Engineer: The target is acyl carrier protein from Candidatus Firestonebacteria, and the sequence shown may be one domain of it.
Target sequence: MMIDDLKTVISQTVDMKGKVIKPEIRFVEDLGADYLDMVEVEMAVEDKFNIEILSDKNIVNIKTVADLIKIIKEKKDIQEALV
The binder is an antibody Fv, numbered sequentially along each chain.
Starting heavy and light variable domains: VH: DVQLKQSGSSLVQPSQSLSVTCTVSGFSLTSYGVHWVRQSPGKGLEWLGVIWYDGSTAYNAAFISRLSITKDNSKSQVFFKMNSLQARDTAIYYCARDPFESSPIGLMEYWGQGTSVTVSS VL: DIQVTQTPSSLSASLGGKVTITCKTSQDIDELLAWYQHKPGKGPRLLIHYAQFLQPGIPSRFSGSGSGRDYSFSISNLEPEDIATYYCLQFSSRPTFGGGTKLEIK

Computed backbone of the complex, before any changes:
């Protein structure tokens, strides 16, 4: 289940501050994530889902968990279309 | 307070056009998309289309030939127009806001009060 | 287009009971599914988003689950105010509602 996998990845890379992962959770405002935390999250997501985020110049402003869900879905759809 | 207030319409003759205006407050149309949905006795809820924050649109394929959604950001108004109405188009029409700012996903969180449209025979 | 099949089309249940409504999709939608409550004279109300997450203010007796193409929605401890029509919505692509489930309470 994509969302359960994403919950696991985020909880392993960022201090959750006692909060439950939900699509509306904001990395900076709710979790206090800094630039390095966001790089670590993006790297962990890339590794888990076998997608490219950090090298994609068109991906900007990942603010919420929902933004990650949308990116993962879009990248999965592109990969599946190429098979 | 997020609000969507709908105007326009009620009784329409066959083959005529429907126009509904959705006036929004508590958010900017430059940041959020607005969807249109109808509820009919025979089909329940049907998604009709969306206008996104950047002015781009997407439509349900069954309606694309007769549906136009436009907006005026400065007036906080979204305009819904559907042509060639028939009896099957009798429904309650709603506008609704996508919940995510500038990252629209196709959800509908805040809804207008609805516009009841009857197409007379 | 993604086809959405919602079952059952109607339900009748007792106060305090539990009901389950299902939605099946024609392709994998990766949990991009929502559940709505619709009562006469009011706009639809979003209950659950991303298959499992309750909207703020929605009682925990409402729940959702599922993945892939198979999704479930349940109401436990049924109350009179739960009389409504319930819809799923897929939002993986252009949104598509299920056919709806009319809930009556005896």

Analyst: All structures and effects discussed here are computed from modelled interfaces; none was measured in an experiment.

Engineer: The first step joins heavy S103D + light F53Y. Heavy Ser103 is in CDR-H3 and hydrogen-bonds to target Asp67. Light Phe53 is in CDR-L2 and packs against target Ile3, Lys7, Lys22 and Pro23. With both mutations, would the binder hold the target more firmly?

Analyst: No, less firmly, by prediction, so the starting design stays the reference. The new side chains are not placed reliably enough to read their contacts. One plausible problem is charge: heavy Asp103 would put an acid near the target's own acid, Asp67. Light Tyr53 adds a polar hydroxyl to a ring that sat among largely greasy neighbours. This step cannot say which mutation matters more.

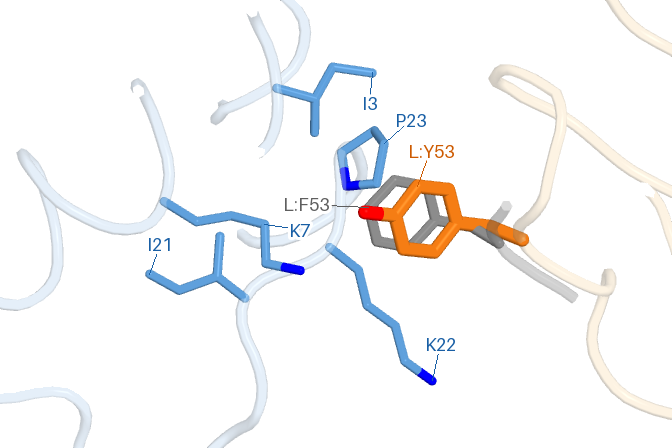
Light F53Y near target Ile3, Lys7, Ile21, Lys22 and Pro23, with the old side chain in gray, the new one in orange and the target's residues in blue. Throughout, dashed lines are the polar contacts of just the one model drawn; the description keeps to bonds found in a majority of the models.

Engineer: Next is heavy F100L + heavy S103G, both in CDR-H3. Heavy Phe100 packs on target Ala66, and heavy Ser103 is again the partner of target Asp67. Could this pair cost the binder some of its grip?

Analyst: Yes, the predicted grip loosens, and the reference is unchanged. Heavy Leu100 only grazes target Ala66 and Asp67, while heavy Gly103 has no side chain to hydrogen-bond with Asp67 and merely brushes Lys70. Light Asp30, in CDR-L1, also loses its packing and salt bridge with target Lys73. Less ring surface and a missing polar group may both contribute, but the pair was not separated.

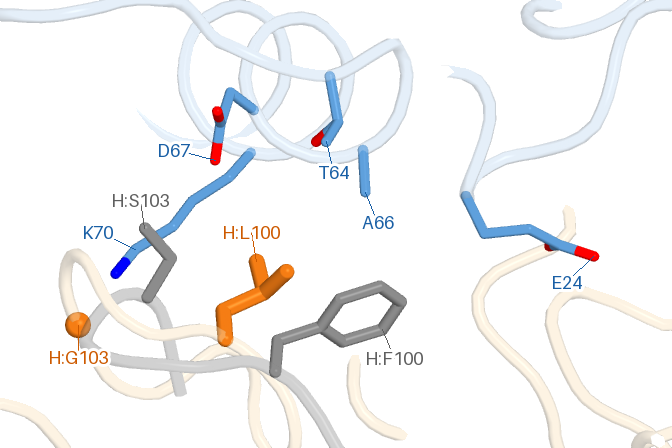
Heavy F100L and heavy S103G near target Glu24, Thr64, Ala66, Asp67 and Lys70.

Engineer: Now light Y50N, in CDR-L2. Light Tyr50 lies against target Ile3, Pro23 and Ile69. Could the mutation weaken the interaction?

Analyst: Yes, it likely weakens it, and by a large margin, so the reference stands. The model does not settle where light Asn50 goes, so its contacts cannot be listed. What is clear is that a broad aromatic ring facing hydrophobic target residues has been exchanged for a small polar side chain, which probably gives up much of that packing.

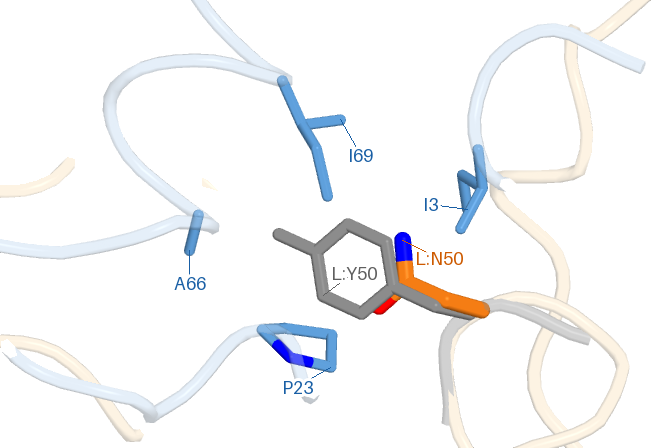
Light Y50N laid onto the earlier design's pose, near target Ile3, Pro23, Ala66 and Ile69.

Engineer: At the same position, hypothetically, would light Y50R make the binder worse or better? Arginine is much longer than asparagine, and positively charged.

Analyst: Worse, again by a large predicted margin, and the reference does not move. The placement of light Arg50 is also uncertain. Length alone evidently does not replace tyrosine here. The likely reason is shared with asparagine: neither offers an aromatic ring to target Ile3, Pro23 and Ile69.

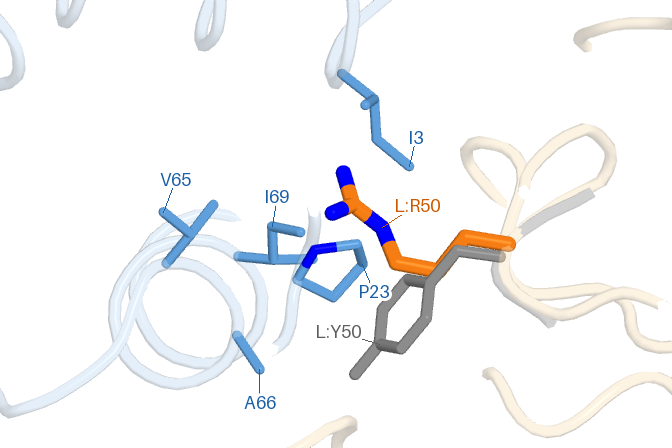
Light Y50R laid onto the earlier design's pose, near target Ile3, Pro23, Val65, Ala66 and Ile69.

Engineer: Turning to heavy I105T in CDR-H3: heavy Ile105 makes only slight contact with target Lys70. Would threonine there compromise the hold?

Analyst: Unlikely; the hold is predicted to tighten, and the design with heavy Thr105 becomes the reference. Threonine makes no lasting contact with the target, so new contacts do not explain the gain. An inference is that a greasy side chain beside a charged lysine was contributing little, and that a smaller, more polar one is better tolerated there.

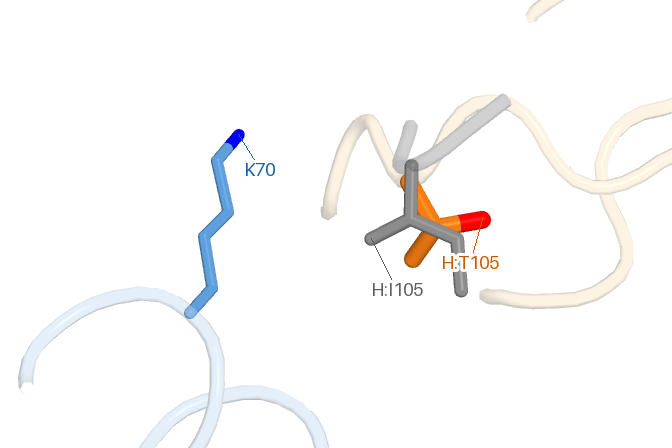
Heavy I105T near target Lys70.

Engineer: On that new reference, consider light D30I in CDR-L1. Light Asp30 packs on target Met2 and Lys73 and forms salt bridges with Lys73 and Lys76, though it also sits near the acidic Asp77. In which direction does the mutation push binding?

Analyst: Downward, according to the prediction, so heavy Thr105 with light Asp30 remains the reference. Light Ile30 keeps the packing on target Met2 and Lys73 but cannot form salt bridges. Nearby, the backbone hydrogen bond to Lys73 passes from light Asp28 to light Ser92. The isoleucine probably offers too little to the lysines in return for the lost charge pairing.

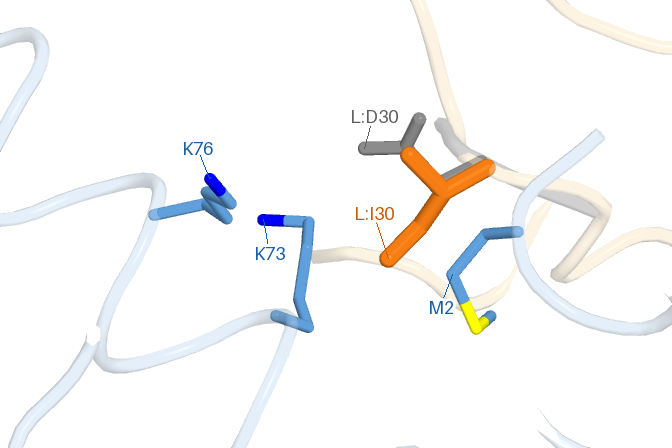
Light D30I near target Met2, Lys73 and Lys76.

Engineer: Back to CDR-L2 with light F53E. Light Phe53 now packs on target Ile3, Lys22 and Pro23, and a glutamate could pair with that lysine. Would the binder hold on more firmly?

Analyst: No, far less firmly in the prediction, and the reference is kept. Light Glu53 does form a salt bridge with target Lys22, but the modelled pose shifts as a whole, so the comparison is not purely local. The new charge pair apparently does not repay the loss of an aromatic side chain from target Ile3 and Pro23.

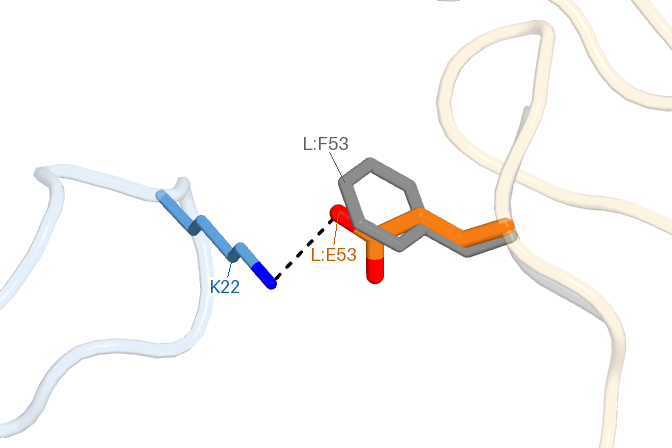
Light F53E near target Lys22, with the old binder laid onto the new pose.

Engineer: What about light L32Q in CDR-L1? Light Leu32 packs on target Lys73. Could glutamine cost some of the grip?

Analyst: Yes, the grip loosens in the prediction, leaving the reference as it was. Light Gln32 packs on target Ile69 instead of Lys73. Light Asp30 loses its packing and salt bridge with Lys73, while light Tyr50 gains packing on Ala66 and light Ser92 on Lys73. A polar side chain against hydrophobic Ile69 is probably a poor exchange, especially with that salt bridge gone.

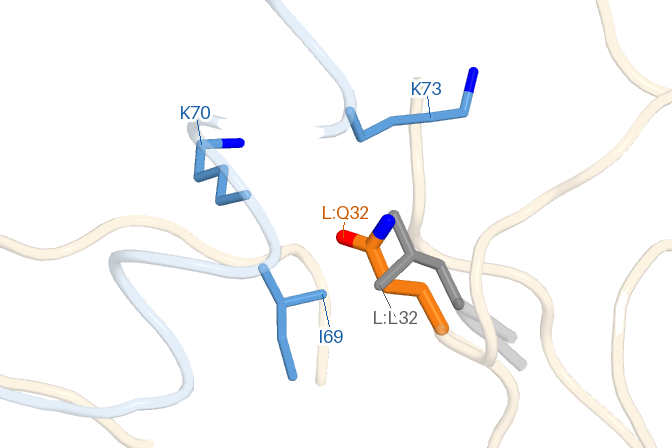
Light L32Q near target Ile69, Lys70 and Lys73.

Engineer: Heavy F100W keeps an aromatic ring in CDR-H3 but enlarges it. Heavy Phe100 packs on target Glu24 and Ala66 in the current reference. Could the larger ring weaken the interaction?

Analyst: Yes, it likely weakens it, so the reference keeps phenylalanine. Heavy Trp100 packs on the same target residues, Glu24 and Ala66, so the listed contacts do not explain the decline. The bulkier ring may simply fit less well, but that is only a guess.

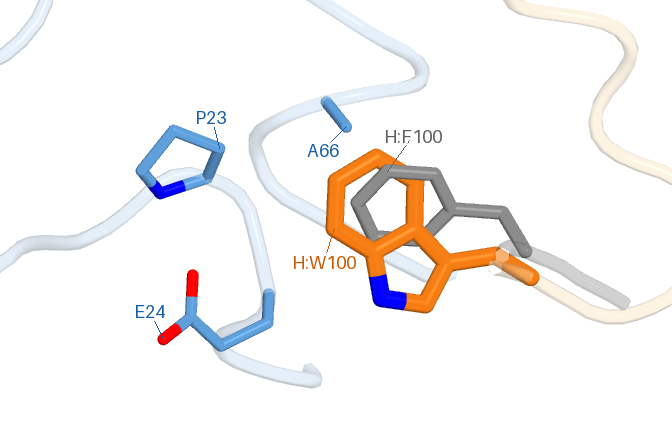
Heavy F100W near target Pro23, Glu24 and Ala66.

Engineer: Light Y50N returns, this time alongside heavy Thr105. Light Tyr50 still packs on target Ile3, Pro23 and Ile69. Would asparagine now make the binder worse or better?

Analyst: Worse, once more by a large predicted margin, and the reference stands. This time the contacts are readable: light Asn50 keeps Pro23 but loses Ile3 and Ile69. Heavy Glu101 gains a salt bridge with target Lys63, and light Leu32 gains packing on Ile69 and Lys70, while heavy Pro104 loses its backbone hydrogen bond to Lys70. The gains do not appear to make up for the missing ring.

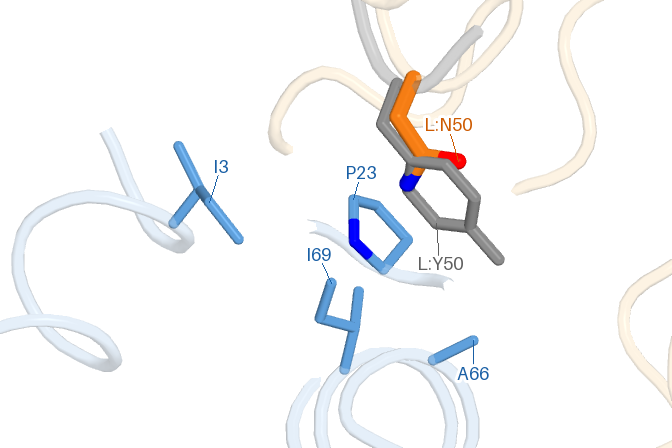
Light Y50N in the newer reference, near target Ile3, Pro23, Ala66 and Ile69.

Engineer: Heavy T105I + heavy M108L would restore the original isoleucine and alter another CDR-H3 residue. Neither heavy Thr105 nor heavy Met108 has a lasting target contact. Would the pair compromise the hold?

Analyst: Yes, likely compromising it, so the reference keeps Thr105 and Met108. The new side chains make no lasting contact either, but heavy Pro104 loses its backbone hydrogen bond to target Lys70. Perhaps the loop settles differently. The result agrees with the earlier preference for threonine at 105, although the share due to M108L is unknown.

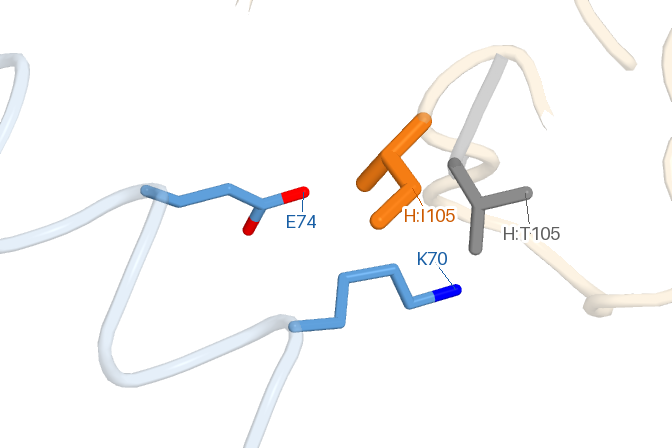
Heavy T105I near target Lys70 and Glu74, with the old binder laid onto the new pose.

Engineer: Light E31D + light L32Y changes neighbours in CDR-L1. Light Glu31 packs on target Met1 and Ile3 and its side chain hydrogen-bonds to the backbone of Met2 and Ile3; light Leu32 packs on Lys73. In which direction does the pair push binding?

Analyst: Sharply downward in the prediction, and the reference is unchanged. Neither new side chain is placed reliably, so the lost contacts cannot be traced. Aspartate keeps the acid but is shorter, and may reach the target's backbone less well. Tyrosine is much bulkier than leucine. The step does not divide the blame.

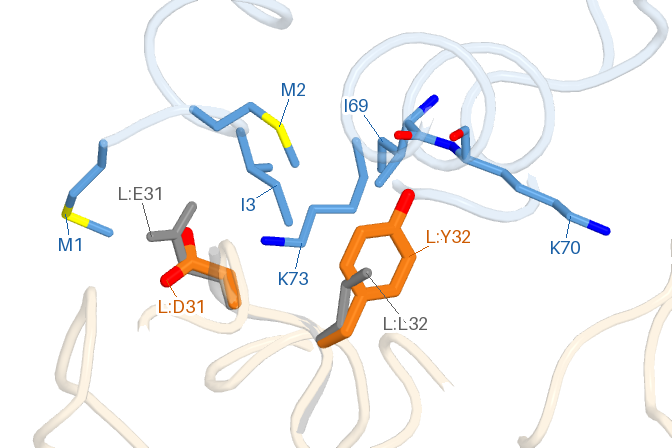
Light E31D and light L32Y laid onto the earlier design's pose, near target Met1, Met2, Ile3, Ile69, Lys70 and Lys73.

Engineer: Then take light E31D alone, with light Leu32 left in place. Would the binder hold the target more firmly?

Analyst: No, less firmly, by prediction, so light Glu31 stays in the reference. Light Asp31 still packs on target Met1 and hydrogen-bonds to the backbone of Met2, but both its packing and its hydrogen bond at Ile3 are gone. That fits a side chain that carries the right charge but is too short.

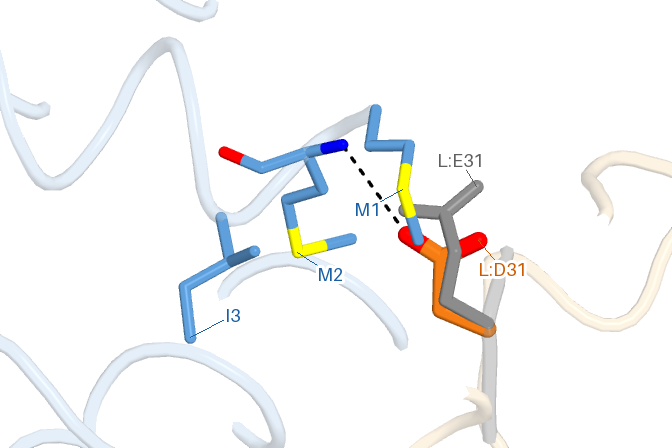
Light E31D near target Met1, Met2 and Ile3.

Engineer: Light L32I keeps a hydrophobic side chain of similar size beside target Lys73, with a different branching. Could it cost the binder some grip?

Analyst: No, the predicted grip tightens, and the design with light Ile32 becomes the reference, still carrying heavy Thr105. Light Ile32 packs on target Ile69 as well as Lys73. Glutamine also reached Ile69, but it is polar and lost Lys73; a compact hydrophobic side chain touching both seems to suit this spot better.

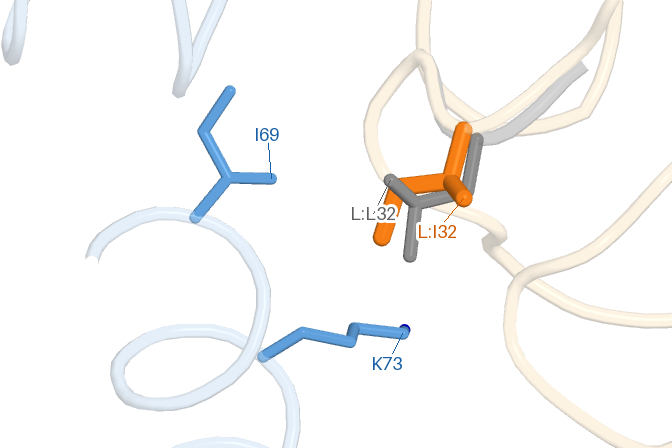
Light L32I near target Ile69 and Lys73.

Engineer: Light F53Y was part of the first step; here it stands alone. Light Phe53 packs on target Ile3, Lys22 and Pro23. Could the added hydroxyl weaken the interaction?

Analyst: Yes, it likely weakens it, and the reference keeps phenylalanine. Light Tyr53 still packs on target Lys22 and Pro23 but no longer on Ile3, and light Glu31 loses its hydrogen bond to the backbone of Ile3. The extra polar group probably sits less comfortably near hydrophobic Ile3.

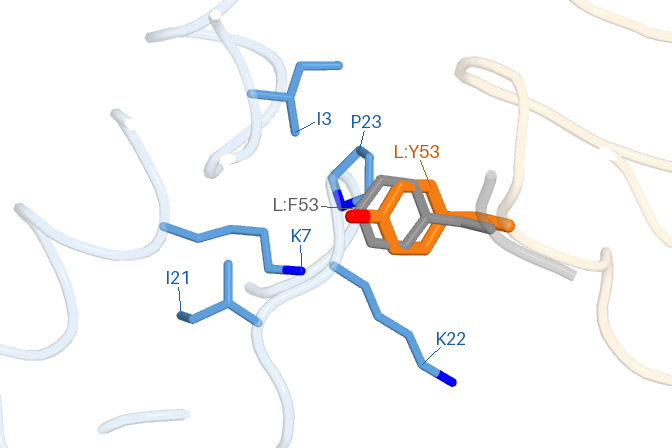
Light F53Y near target Ile3, Lys7, Ile21, Lys22 and Pro23.

Engineer: Light D30Y + light A51G: light Asp30 has its salt bridges to target Lys73 and Lys76, and light Ala51, in CDR-L2, has no lasting target contact. Would the pair make the binder worse or better?

Analyst: Better, by prediction, so both mutations enter the reference. Light Tyr30 gives up the salt bridges but packs on both Lys73 and Lys76, whereas isoleucine at this position reached only Lys73 of the two. Aromatic packing over the lysines may compensate for the lost charge. Light Glu31 also gains packing on Met2, and the backbone hydrogen bond to Lys73 again moves from light Asp28 to light Ser92. Light Gly51 touches nothing lasting, yet its share of the gain cannot be ruled out.

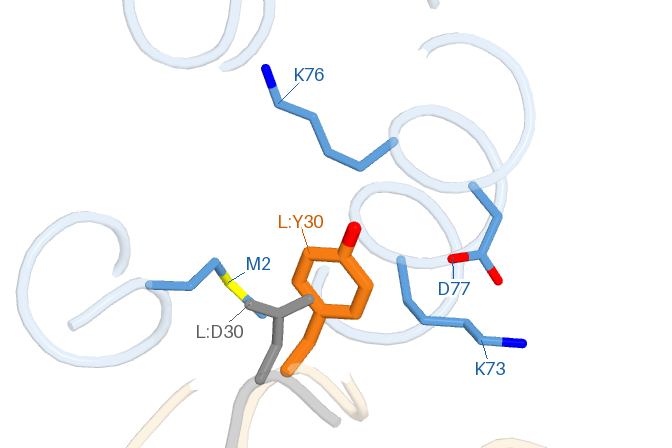
Light D30Y near target Met2, Lys73, Lys76 and Asp77.

Engineer: Which design is the overall best, and how does it compare with the start?

Analyst: It is the last reference, carrying heavy I105T with light D30Y, L32I and A51G. It is predicted to bind far better than the starting design.
Final heavy and light variable domains: VH: DVQLKQSGSSLVQPSQSLSVTCTVSGFSLTSYGVHWVRQSPGKGLEWLGVIWYDGSTAYNAAFISRLSITKDNSKSQVFFKMNSLQARDTAIYYCARDPFESSPTGLMEYWGQGTSVTVSS VL: DIQVTQTPSSLSASLGGKVTITCKTSQDIYEILAWYQHKPGKGPRLLIHYGQFLQPGIPSRFSGSGSGRDYSFSISNLEPEDIATYYCLQFSSRPTFGGGTKLEIK

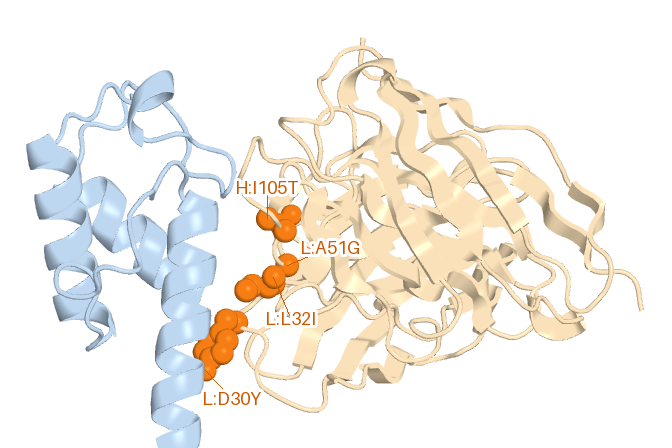
The whole final complex, with the target in pale blue, the binder in pale orange and the side chains that differ from the start as orange spheres.

Engineer: What does this target want from a binder?

Analyst: The predictions favor aromatic side chains at light 50 and 53, facing the hydrophobic patch around target Ile3 and Pro23, with Ile69 also beneath light Tyr50. Keep Tyr50: asparagine and arginine both fare far worse. Keep Phe53: glutamate is far worse despite its salt bridge, and even tyrosine costs something.

At light 31, they favor glutamate, long enough to hydrogen-bond to the backbone of target Met2 and Ile3. At light 32, they favor compact, hydrophobic isoleucine against Ile69 and Lys73, and disfavor polar glutamine. At light 30, tyrosine over Lys73 and Lys76 looks best, though it was tested only with A51G; isoleucine loses the salt bridges without enough in return.

Engineer: And the heavy chain?

Analyst: Phenylalanine at heavy 100 is favored near target Glu24 and Ala66. Tryptophan is worse, and leucine was worse in a pair. Serine at 103 suits target Asp67, but its replacements were only tried in combination, so that advice is tentative. Threonine is preferred over isoleucine at 105, for reasons the contacts leave open. Above all, avoid trading well-packed aromatic surface for a lone charge or a small polar group. Whether any of these designs really binds remains unknown.